# Reshaping a nanobody against a YdhG-like protein

The target is a YdhG-like domain-containing protein from the Microbacteriaceae, and the sequence used here may cover just one domain.

Target sequence: MPNQFRSIDEFLESLPPEGRREAETLRSLVTSAHPGLTESIKWNSPNYSLGDIDLLTMNVPRSGPLRLILHKGTKVAEDKAAAPQFDGDPDGLLTWHSNIRASVRMSASDSDVIANVIRAWVASAT

Starting nanobody: QVQLVESGGGLVRTGGSLRLSCAASGSVSLFSEMKWYRQAPGLQREWIATISGWRLLYYASSVEGRFTGSRENEETVYLYLNNLEPEDTAVYYCEVSEPGREGGYWGQGTQVTVSS

The predicted pose of the binder on its target:
């Protein structure tokens, strides 16, 4: 596959200034959520894993704030008929896409709540 | 599960143009990359274009300058085929990928036939 980002810094450099600031903020929220998280480029995007399990990936929407995708990599089978089993989003910030996939848009006013959701998500994988 | 539908193929004369579409029919808006491939009779499937995110476009040298990709929305991409040559005759496929899925999603293809 030609022309992939080779690093998160290269990904950040590809963003316009406002998107870059959002991505830097999100990077800080994610990396502070658990000391064992490993940062890499997967799916041509910043990706965060705990051990061998991919859990969080940045996503650039067409317009509006950056998204963070919460998922469990390829090791956990998806079941479209099953409800998600996750108690870490009491304020309902997540948009669910399957029983194991969700997304949240960055919001400066919700930053602390998003950080708590991220921490709970990572904790659910341990 | 997401289903992909390629469309827009057909019969066209040398020098002609076509627009191919790739649309996801299950509402999945988390695609990180969308790729176009083609397979001519008796040949291996060939990568021809990648759309990464919304702004990064990459092309194989065999089509660069003649083909142009674009992403219409979260679920839909186009491939504009210009100055078509008989060697462009193939079934054209799209593949989309999203975080946490190996192999991505594939369509069943759309036939492009370029007559001399």
């Amino acid at each position: 596959m030609p022309n992939q980002f080779r690093s998160i810094d290269e990904f950040l450099e590809s963003l316009p200034p406002e998107g870059r600031r959002e991505a830097e903020t999100l990077r800080s929220l994610v990396t502070s959520a658990h000391p064992g998280l490993t940062e890499s480029i997967k799916w041509n995007s910043p990706n965060y894993s705990l051990g061998d399990i991919d859990l969080l990936t940045m996503n650039v929407p067409r317009s509006g704030p950056l998204r963070l995708i919460l998922h469990k990599g390829t090791k956990v089978a998806e079941d479209k008929a099953a409800a998600p089993q996750f108690d870490g989003d009491p304020d309902g910030l997540l948009t669910w896409h399957s029983n194991i996939r969700a997304s949240v848009r960055m919001s400066a006013s919700d930053s602390d709540v998003i950080a708590n959701v991220i921490r709970a998500w990572v904790a659910s994988a341990t | 599960q997401v289903q992909l539908v390629e469309s827009g193929g057909g019969l066209v004369r040398t020098g002609g143009s076509l627009r191919l579409s790739c649309a996801a029919s299950g509402s999945v808006s988390l695609f990180s990359e969308m790729k176009w491939y083609r397979q001519a009779p008796g040949l291996q499937r060939e990568w021809i274009a990648t759309i990464s995110g919304w702004r990064l476009l990459y092309y194989a040298s065999s089509v660069e300058g003649r083909f142009t990709g674009s992403r219409e929305n979260e679920e839909t991409v186009y491939l504009y085929l210009n100055n078509l040559e008989p060697e462009d005759t193939a079934v054209y496929y799209c593949e989309v990928s999203e975080p946490g899925r190996e192999g991505g999603y594939w369509g069943q293809g759309t036939q492009v036939t370029v007559s001399s």

The site spans the target's N-terminal segment, loops around Trp43 and Arg62, and strands carrying Thr57, Ile69 and His97. The binder is a 116-residue nanobody with three binding loops, CDR1 to CDR3, numbered sequentially rather than by an antibody scheme.

All structures and outcomes here are computational predictions, with no experiment behind them. Each design adds substitutions to the parent, the best binder so far, and is compared with it.

## Leucine 30 to isoleucine, proline 99 to serine

This design ranks far worse. In the parent, Leu30 in CDR1 lies against the target's Ile69 and His97, while Pro99 in CDR3 meets its Trp43, Thr57 and Ile69. The variant has no reliable pose. Small, polar serine may cover this largely nonpolar patch poorly, though either substitution could be responsible.

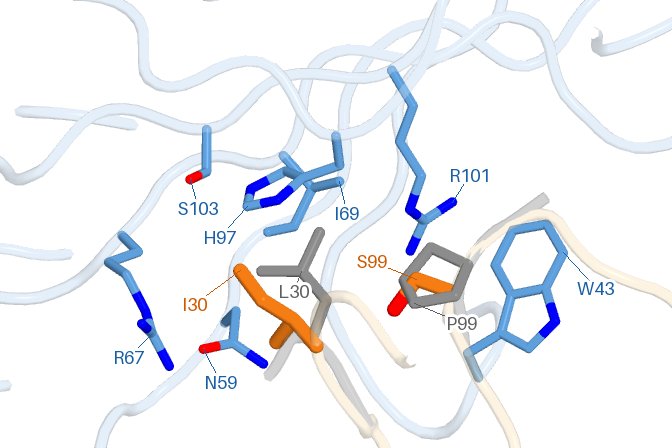
Positions 30 and 99 near target Trp43, Ile69 and His97, with old side chains gray, new ones orange and target residues blue. Here and below, any dashes link polar atoms that lie close in one sampled model; the text goes by what most predictions agree on, which may be fewer bonds.

## Serine 32 to alanine, arginine 101 to glycine

The calculation disfavors this pair. CDR1's Ser32 donates a hydrogen bond to the backbone of target Trp43, and CDR3's Arg101 forms a salt bridge with target Glu78. Neither replacement can do the same, which may explain why the variant's placement is uncertain.

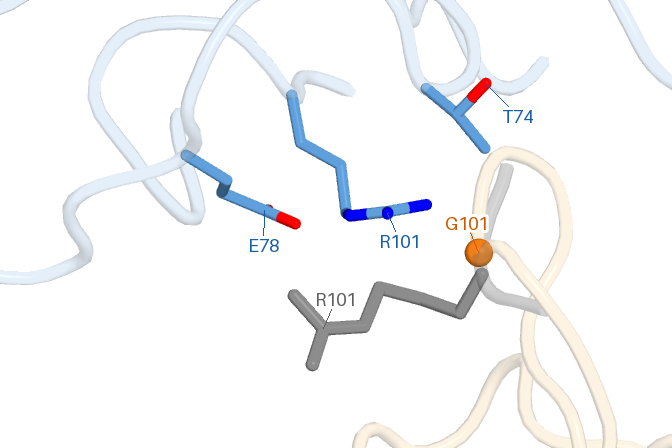
Arginine 101 to glycine, near target Thr74, Glu78 and Arg101.

## Lysine 35 to glutamine, proline 99 to glutamine

The ranking hardly moves, so the parent stays. Gln35 touches target Met1, as lysine does. Gln99 gives up Ile69 but hydrogen-bonds to the target's Ser45, Asn59 and Met58 backbone, perhaps an even trade. The pose shifts, with binder Phe31 replacing Leu30 against Ile69 and His97.

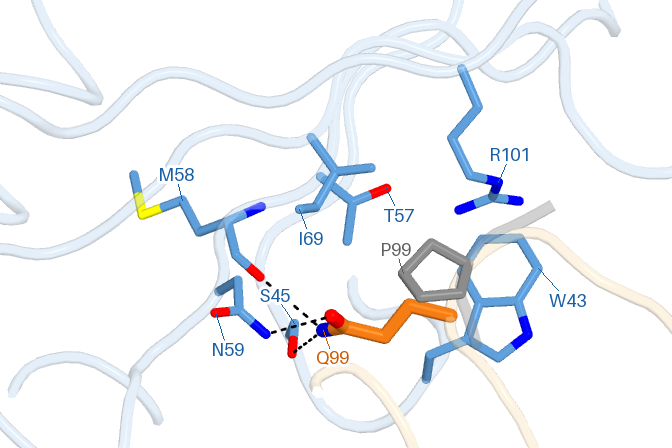
Proline 99 to glutamine, among target Trp43, Ser45, Thr57 and Asn59.

## Glutamate 33 to serine, glycine 100 to methionine

Predicted binding falls sharply, and no convincing complex emerges. The parent's Glu33, in CDR1, hydrogen-bonds to target Gln4 and rests on Asn44, while CDR3's Gly100 bonds through its backbone to target Arg101. Serine may be too short, or methionine too bulky.

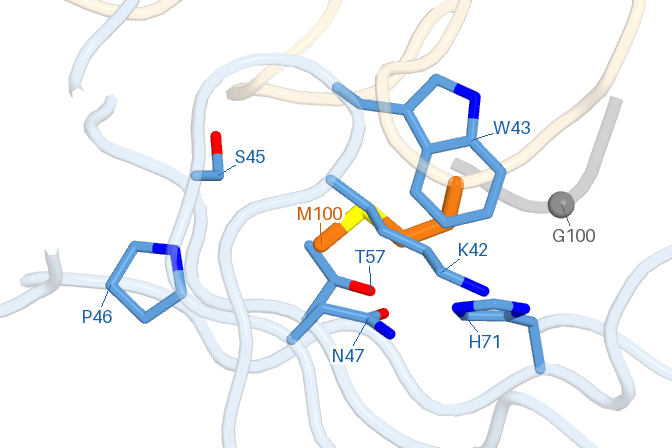
Glycine 100 to methionine, overlaid on the parent's pose near target Trp43 and His71.

## Serine 29 to arginine, glycine 100 to asparagine

This design is strongly disfavored and lacks a dependable pose. The backbone of CDR1's Ser29 bonds to target Arg67, so arginine here could bring like charges together. Gly100 also gains a side chain again, where there may be little room.

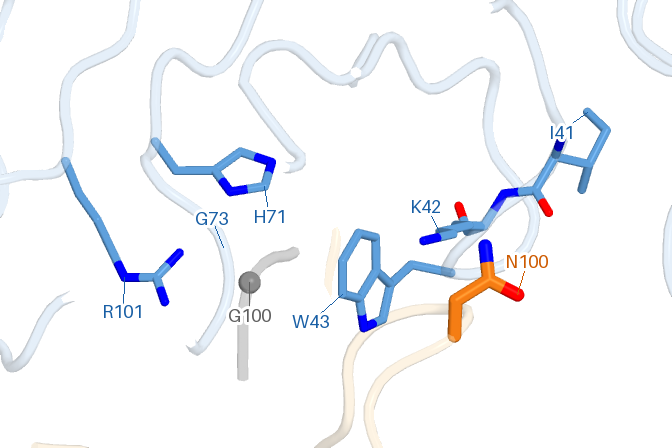
Glycine 100 to asparagine, overlaid on the parent's pose near target Trp43 and Arg101.

## Leucine 30 to isoleucine, phenylalanine 31 to tryptophan

The calculation has no real preference, and the parent is kept. Ile30 retains the target's Ile69 and His97 and adds Asn59. Trp31 bonds to Asn59 through its backbone, where phenylalanine only grazes it. Since isoleucine is tolerated here, serine 99 becomes the likelier culprit in the first design.

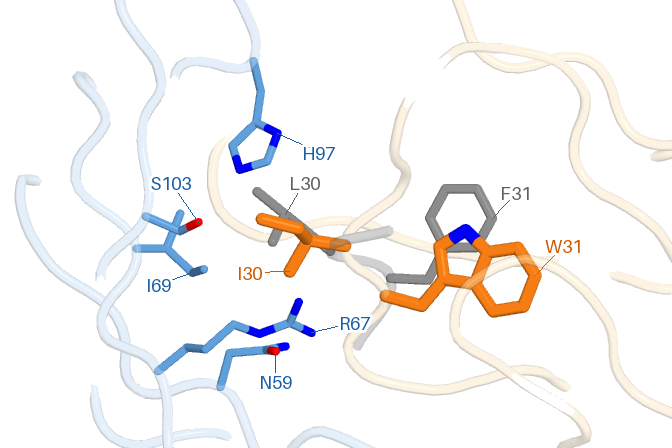
The substitutions at 30 and 31, beside target Asn59, Ile69 and His97.

## Arginine 55 to serine, glycine 100 to asparagine

These substitutions are predicted to diminish binding greatly, leaving the pose unresolved. CDR2's Arg55 reaches the backbone of target Ser14 in the parent, probably too far for serine. However, replacing Gly100 has now gone badly with different partners, making it the stronger suspect.

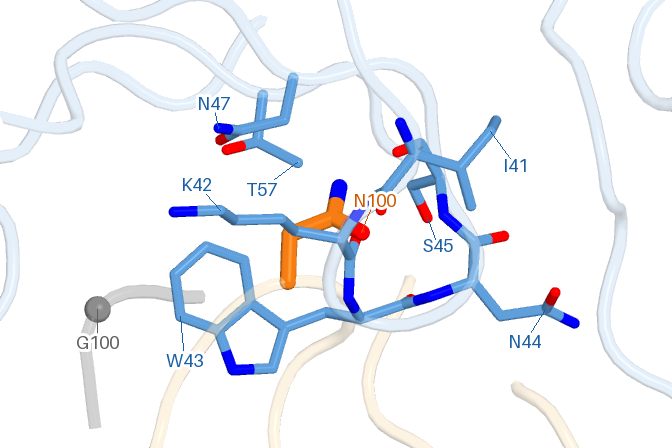
Glycine 100 to asparagine, superimposed on the parent's pose beside target Trp43 and Asn44.

## Serine 32 to arginine, tyrosine 58 to lysine

The pair ranks far below the parent, with no trustworthy pose. Arginine replaces the small hydroxyl that bonds to target Trp43, and lysine replaces the CDR2 ring lying on target Asn3. Long, charged chains may suit neither spot.

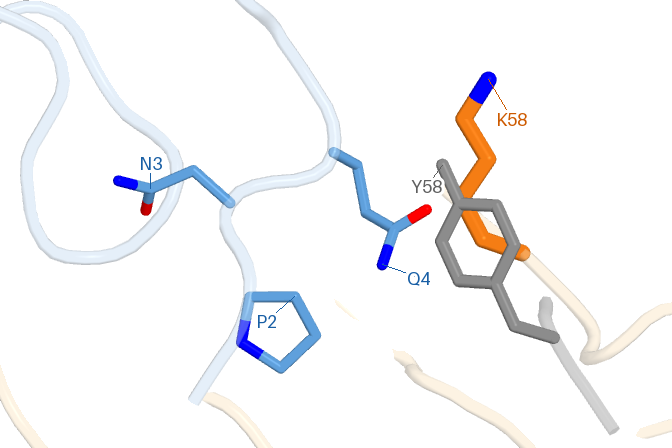
Tyrosine 58 to lysine, near target Pro2, Asn3 and Gln4.

## Threonine 50 to valine, glutamate 102 to aspartate

Predicted binding is essentially unchanged, and neither substitution is kept. CDR2's Val50 meets target Pro2, where threonine has no lasting contact. CDR3's Asp102 stays against target Thr74 and adds a hydrogen bond. Losing the bond from binder Gly100 to target Arg101 may offset these gains.

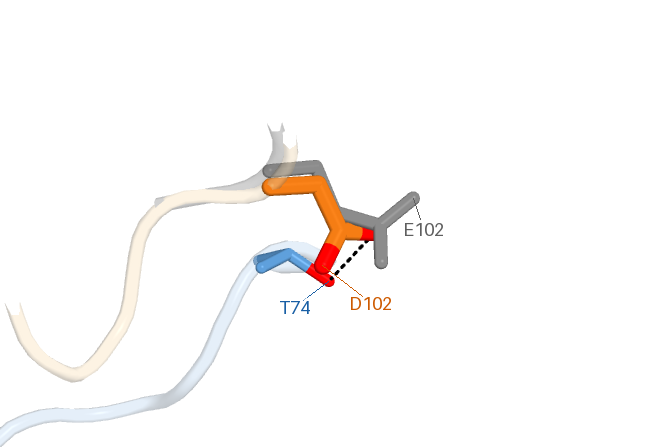
Glutamate 102 to aspartate, beside target Thr74.

## Leucine 56 to valine, tyrosine 58 to phenylalanine

The calculation favors this CDR2 pair, which becomes the parent. Tyr58 lies on target Asn3, whereas Phe58 extends across Asn3, Gln4 and Phe5. The shorter Val56 lets go of Phe5, and binder Leu57 picks it up. Without its hydroxyl, the ring may settle more easily along the N-terminal segment, although valine could share the credit.

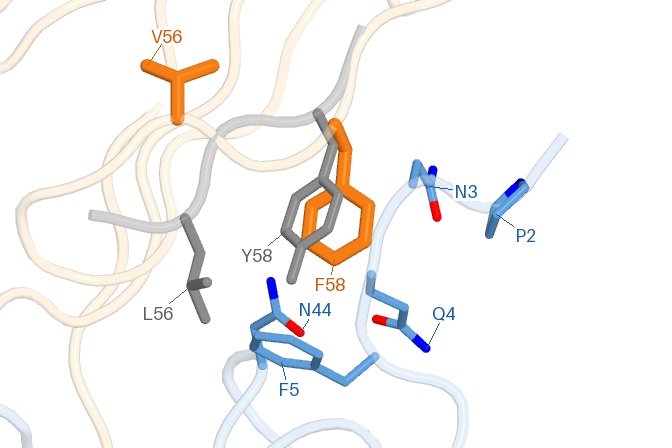
The substitutions at 56 and 58 near target Asn3, Gln4 and Phe5, with the old binder overlaid on the new pose.

## Tryptophan 54 to serine, glutamate 102 to glycine

This design ranks better and is carried forward. CDR2's Trp54 leans on the target's Pro61 and Arg62, while Ser54 sits against Val60. Gly102 nearly loses touch with target Thr74. Shedding bulk may let the binder reseat: the pose shifts, and Phe31 takes Leu30's place on target Ile69 and His97.

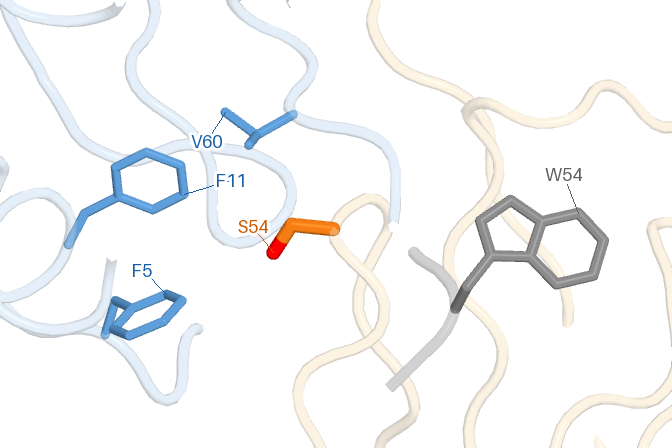
Tryptophan 54 to serine near target Phe5, Phe11 and Val60, with the old binder overlaid on the new pose.

## Serine 52 to arginine, serine 54 to isoleucine

A steep drop in binding is predicted, and the binder finds no clear placement. These CDR2 serines sit by the target's Asn44 and Val60, respectively. Position 54 has accommodated tryptophan before, so crowding by Arg52 seems more likely, though isoleucine's branched shape could contribute.

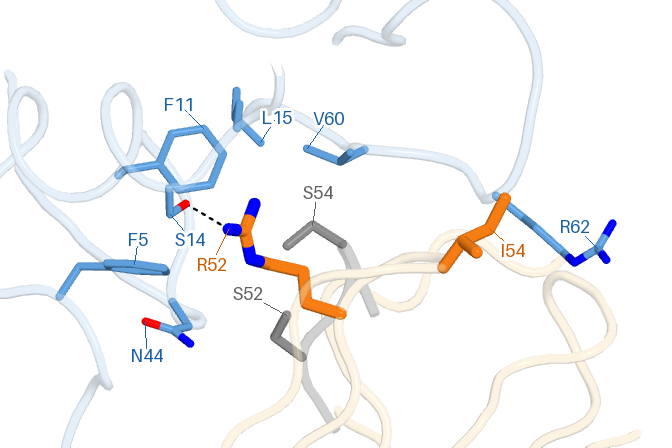
The substitutions at 52 and 54, near target Phe5, Asn44 and Val60.

## Glutamate 33 to valine, serine 97 to aspartate

The design ranks worse. Glu33 now touches target Trp43 and hydrogen-bonds to Asn44; Val33 keeps only packing against Asn44. CDR3's Asp97, like serine, merely brushes Trp43. The pose shifts, and the lost hydrogen bond is a plausible cost.

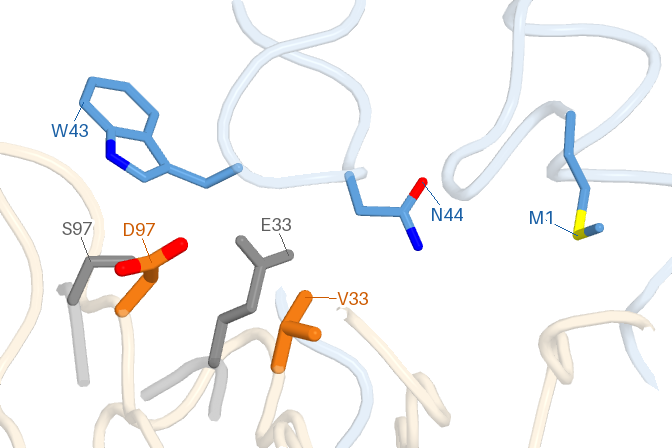
The substitutions at 33 and 97, near target Met1, Trp43 and Asn44.

## Threonine 50 to isoleucine, serine 52 to arginine

The calculation strongly disfavors this pair and yields no credible pose. Both original residues just skim target Asn44. Arg52 again accompanies a large loss, suggesting little space beside that loop, although Ile50 also adds bulk.

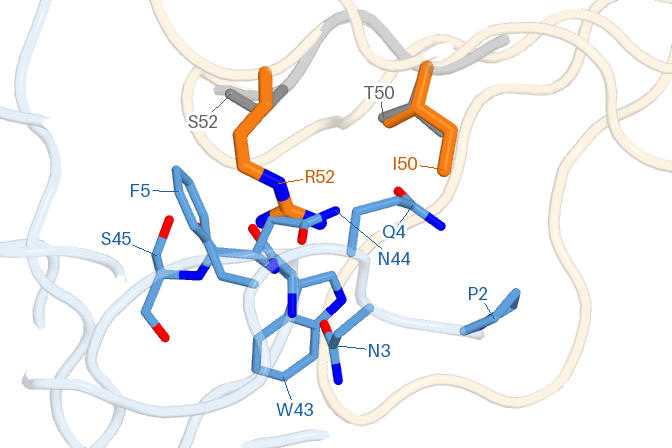
The substitutions at 50 and 52, overlaid on the parent's pose near target Phe5 and Asn44.

## Valine 28 to serine, leucine 57 to threonine

These substitutions are predicted to boost binding, and both are kept. Neither position, in CDR1 and CDR2 respectively, holds a steady target contact before or after, so direct contacts do not explain the gain. The pose shifts: Leu30 returns to target Ile69 and His97, and Phe31's backbone bonds to target Asn59.

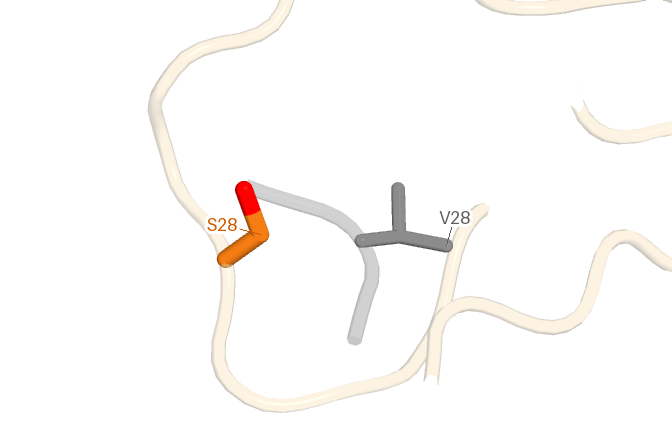
Valine 28 to serine, with no target residue close enough to draw.

## Glutamate 33 to glutamine, glycine 100 to histidine

This variant ranks much worse, and its pose is uncertain. Glutamine could in principle preserve Glu33's hydrogen bond to target Asn44, though without the charge. Gly100 lies close to the target's Trp43, His71, Gly73, Thr74 and Arg101, a space that probably cannot take a histidine ring.

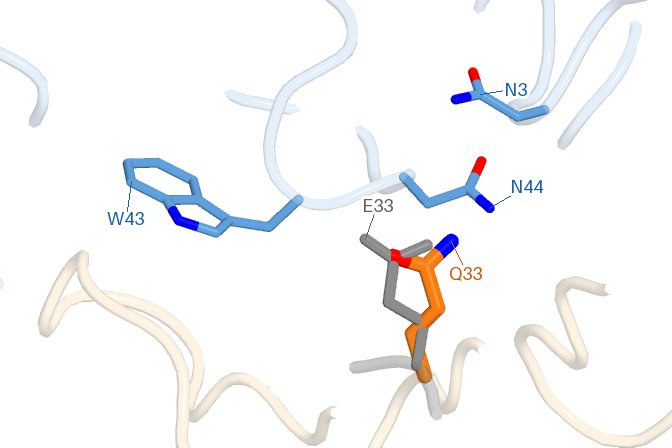
Glutamate 33 to glutamine, overlaid on the parent's pose near target Asn3, Trp43 and Asn44.

## Arginine 55 to glycine, proline 99 to threonine

The pair is favored and becomes the parent. Arg55 only grazes target Arg62 by now, and Gly55 has no steady contact. Thr99 loses Trp43 but keeps proline's packing on the target's Thr57 and Ile69, perhaps through the methyl group serine lacks. Binder Gly53 gains a backbone bond with target Arg62, possibly helped by a more flexible CDR2, while Ser32 releases Trp43.

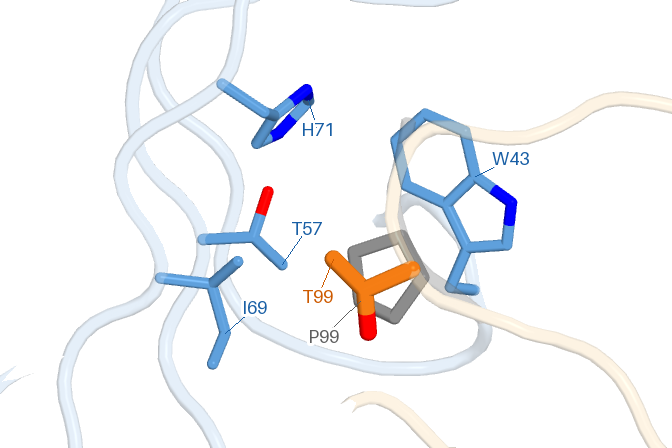
Proline 99 to threonine, among target Trp43, Thr57, Ile69 and His71.

## Leucine 30 to histidine, glutamate 33 to tyrosine

Predicted binding is greatly diminished, with no well-defined complex. The parent's Leu30 nestles against the target's Ile69, His97 and Arg101, and Glu33 against Trp43 and Asn44. Histidine may be too polar for the former spot, or tyrosine too large for the latter.

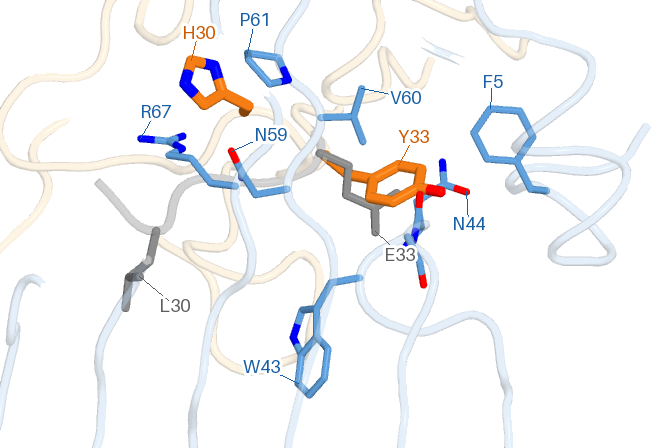
The substitutions at 30 and 33, overlaid on the parent's pose near target Trp43, Asn44 and Asn59.

## What this target wants from a binder

The best design carries Ser28, Ser54, Gly55, Val56, Thr57, Phe58, Thr99 and Gly102. It ranks far better than the start, and its interface is predicted with confidence.

Final nanobody: QVQLVESGGGLVRTGGSLRLSCAASGSSSLFSEMKWYRQAPGLQREWIATISGSGVTFYASSVEGRFTGSRENEETVYLYLNNLEPEDTAVYYCEVSETGRGGGYWGQGTQVTVSS

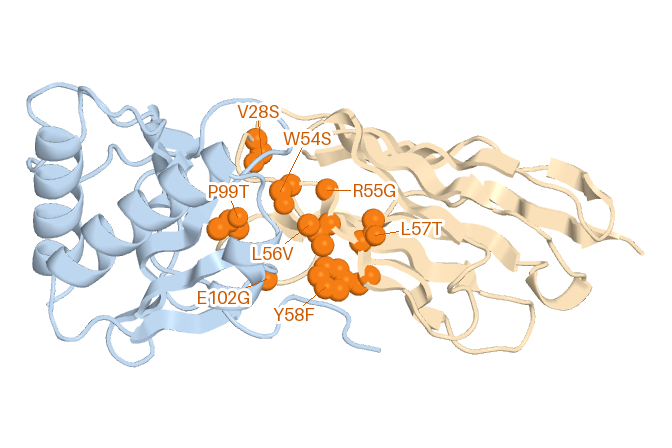
The final complex, with the target pale blue, the binder pale orange and substituted side chains as orange spheres.

Because substitutions came in pairs, single-position preferences remain inferences. In CDR1, the predictions favor leucine or isoleucine at 30, against target Ile69 and His97, and glutamate at 33, bonded to target Asn44. In CDR2, they favor phenylalanine at 58, along the target's N-terminal segment, and small residues at 52 to 55, where the backbone bonds with target Val60 and Arg62.

In CDR3, they favor a compact threonine at 99 over target Thr57 and Ile69, and glycine at 100. The binder's Arg101 and framework Glu74 retain salt bridges to target Glu78 and Arg67, respectively.

The calculations argue against any replacement tried for Gly100 or Glu33, arginine at 29, 32 or 52, and probably serine at 99. Overall, they favor compact side chains that let the loops approach closely while a few nonpolar and charged anchors stay in place.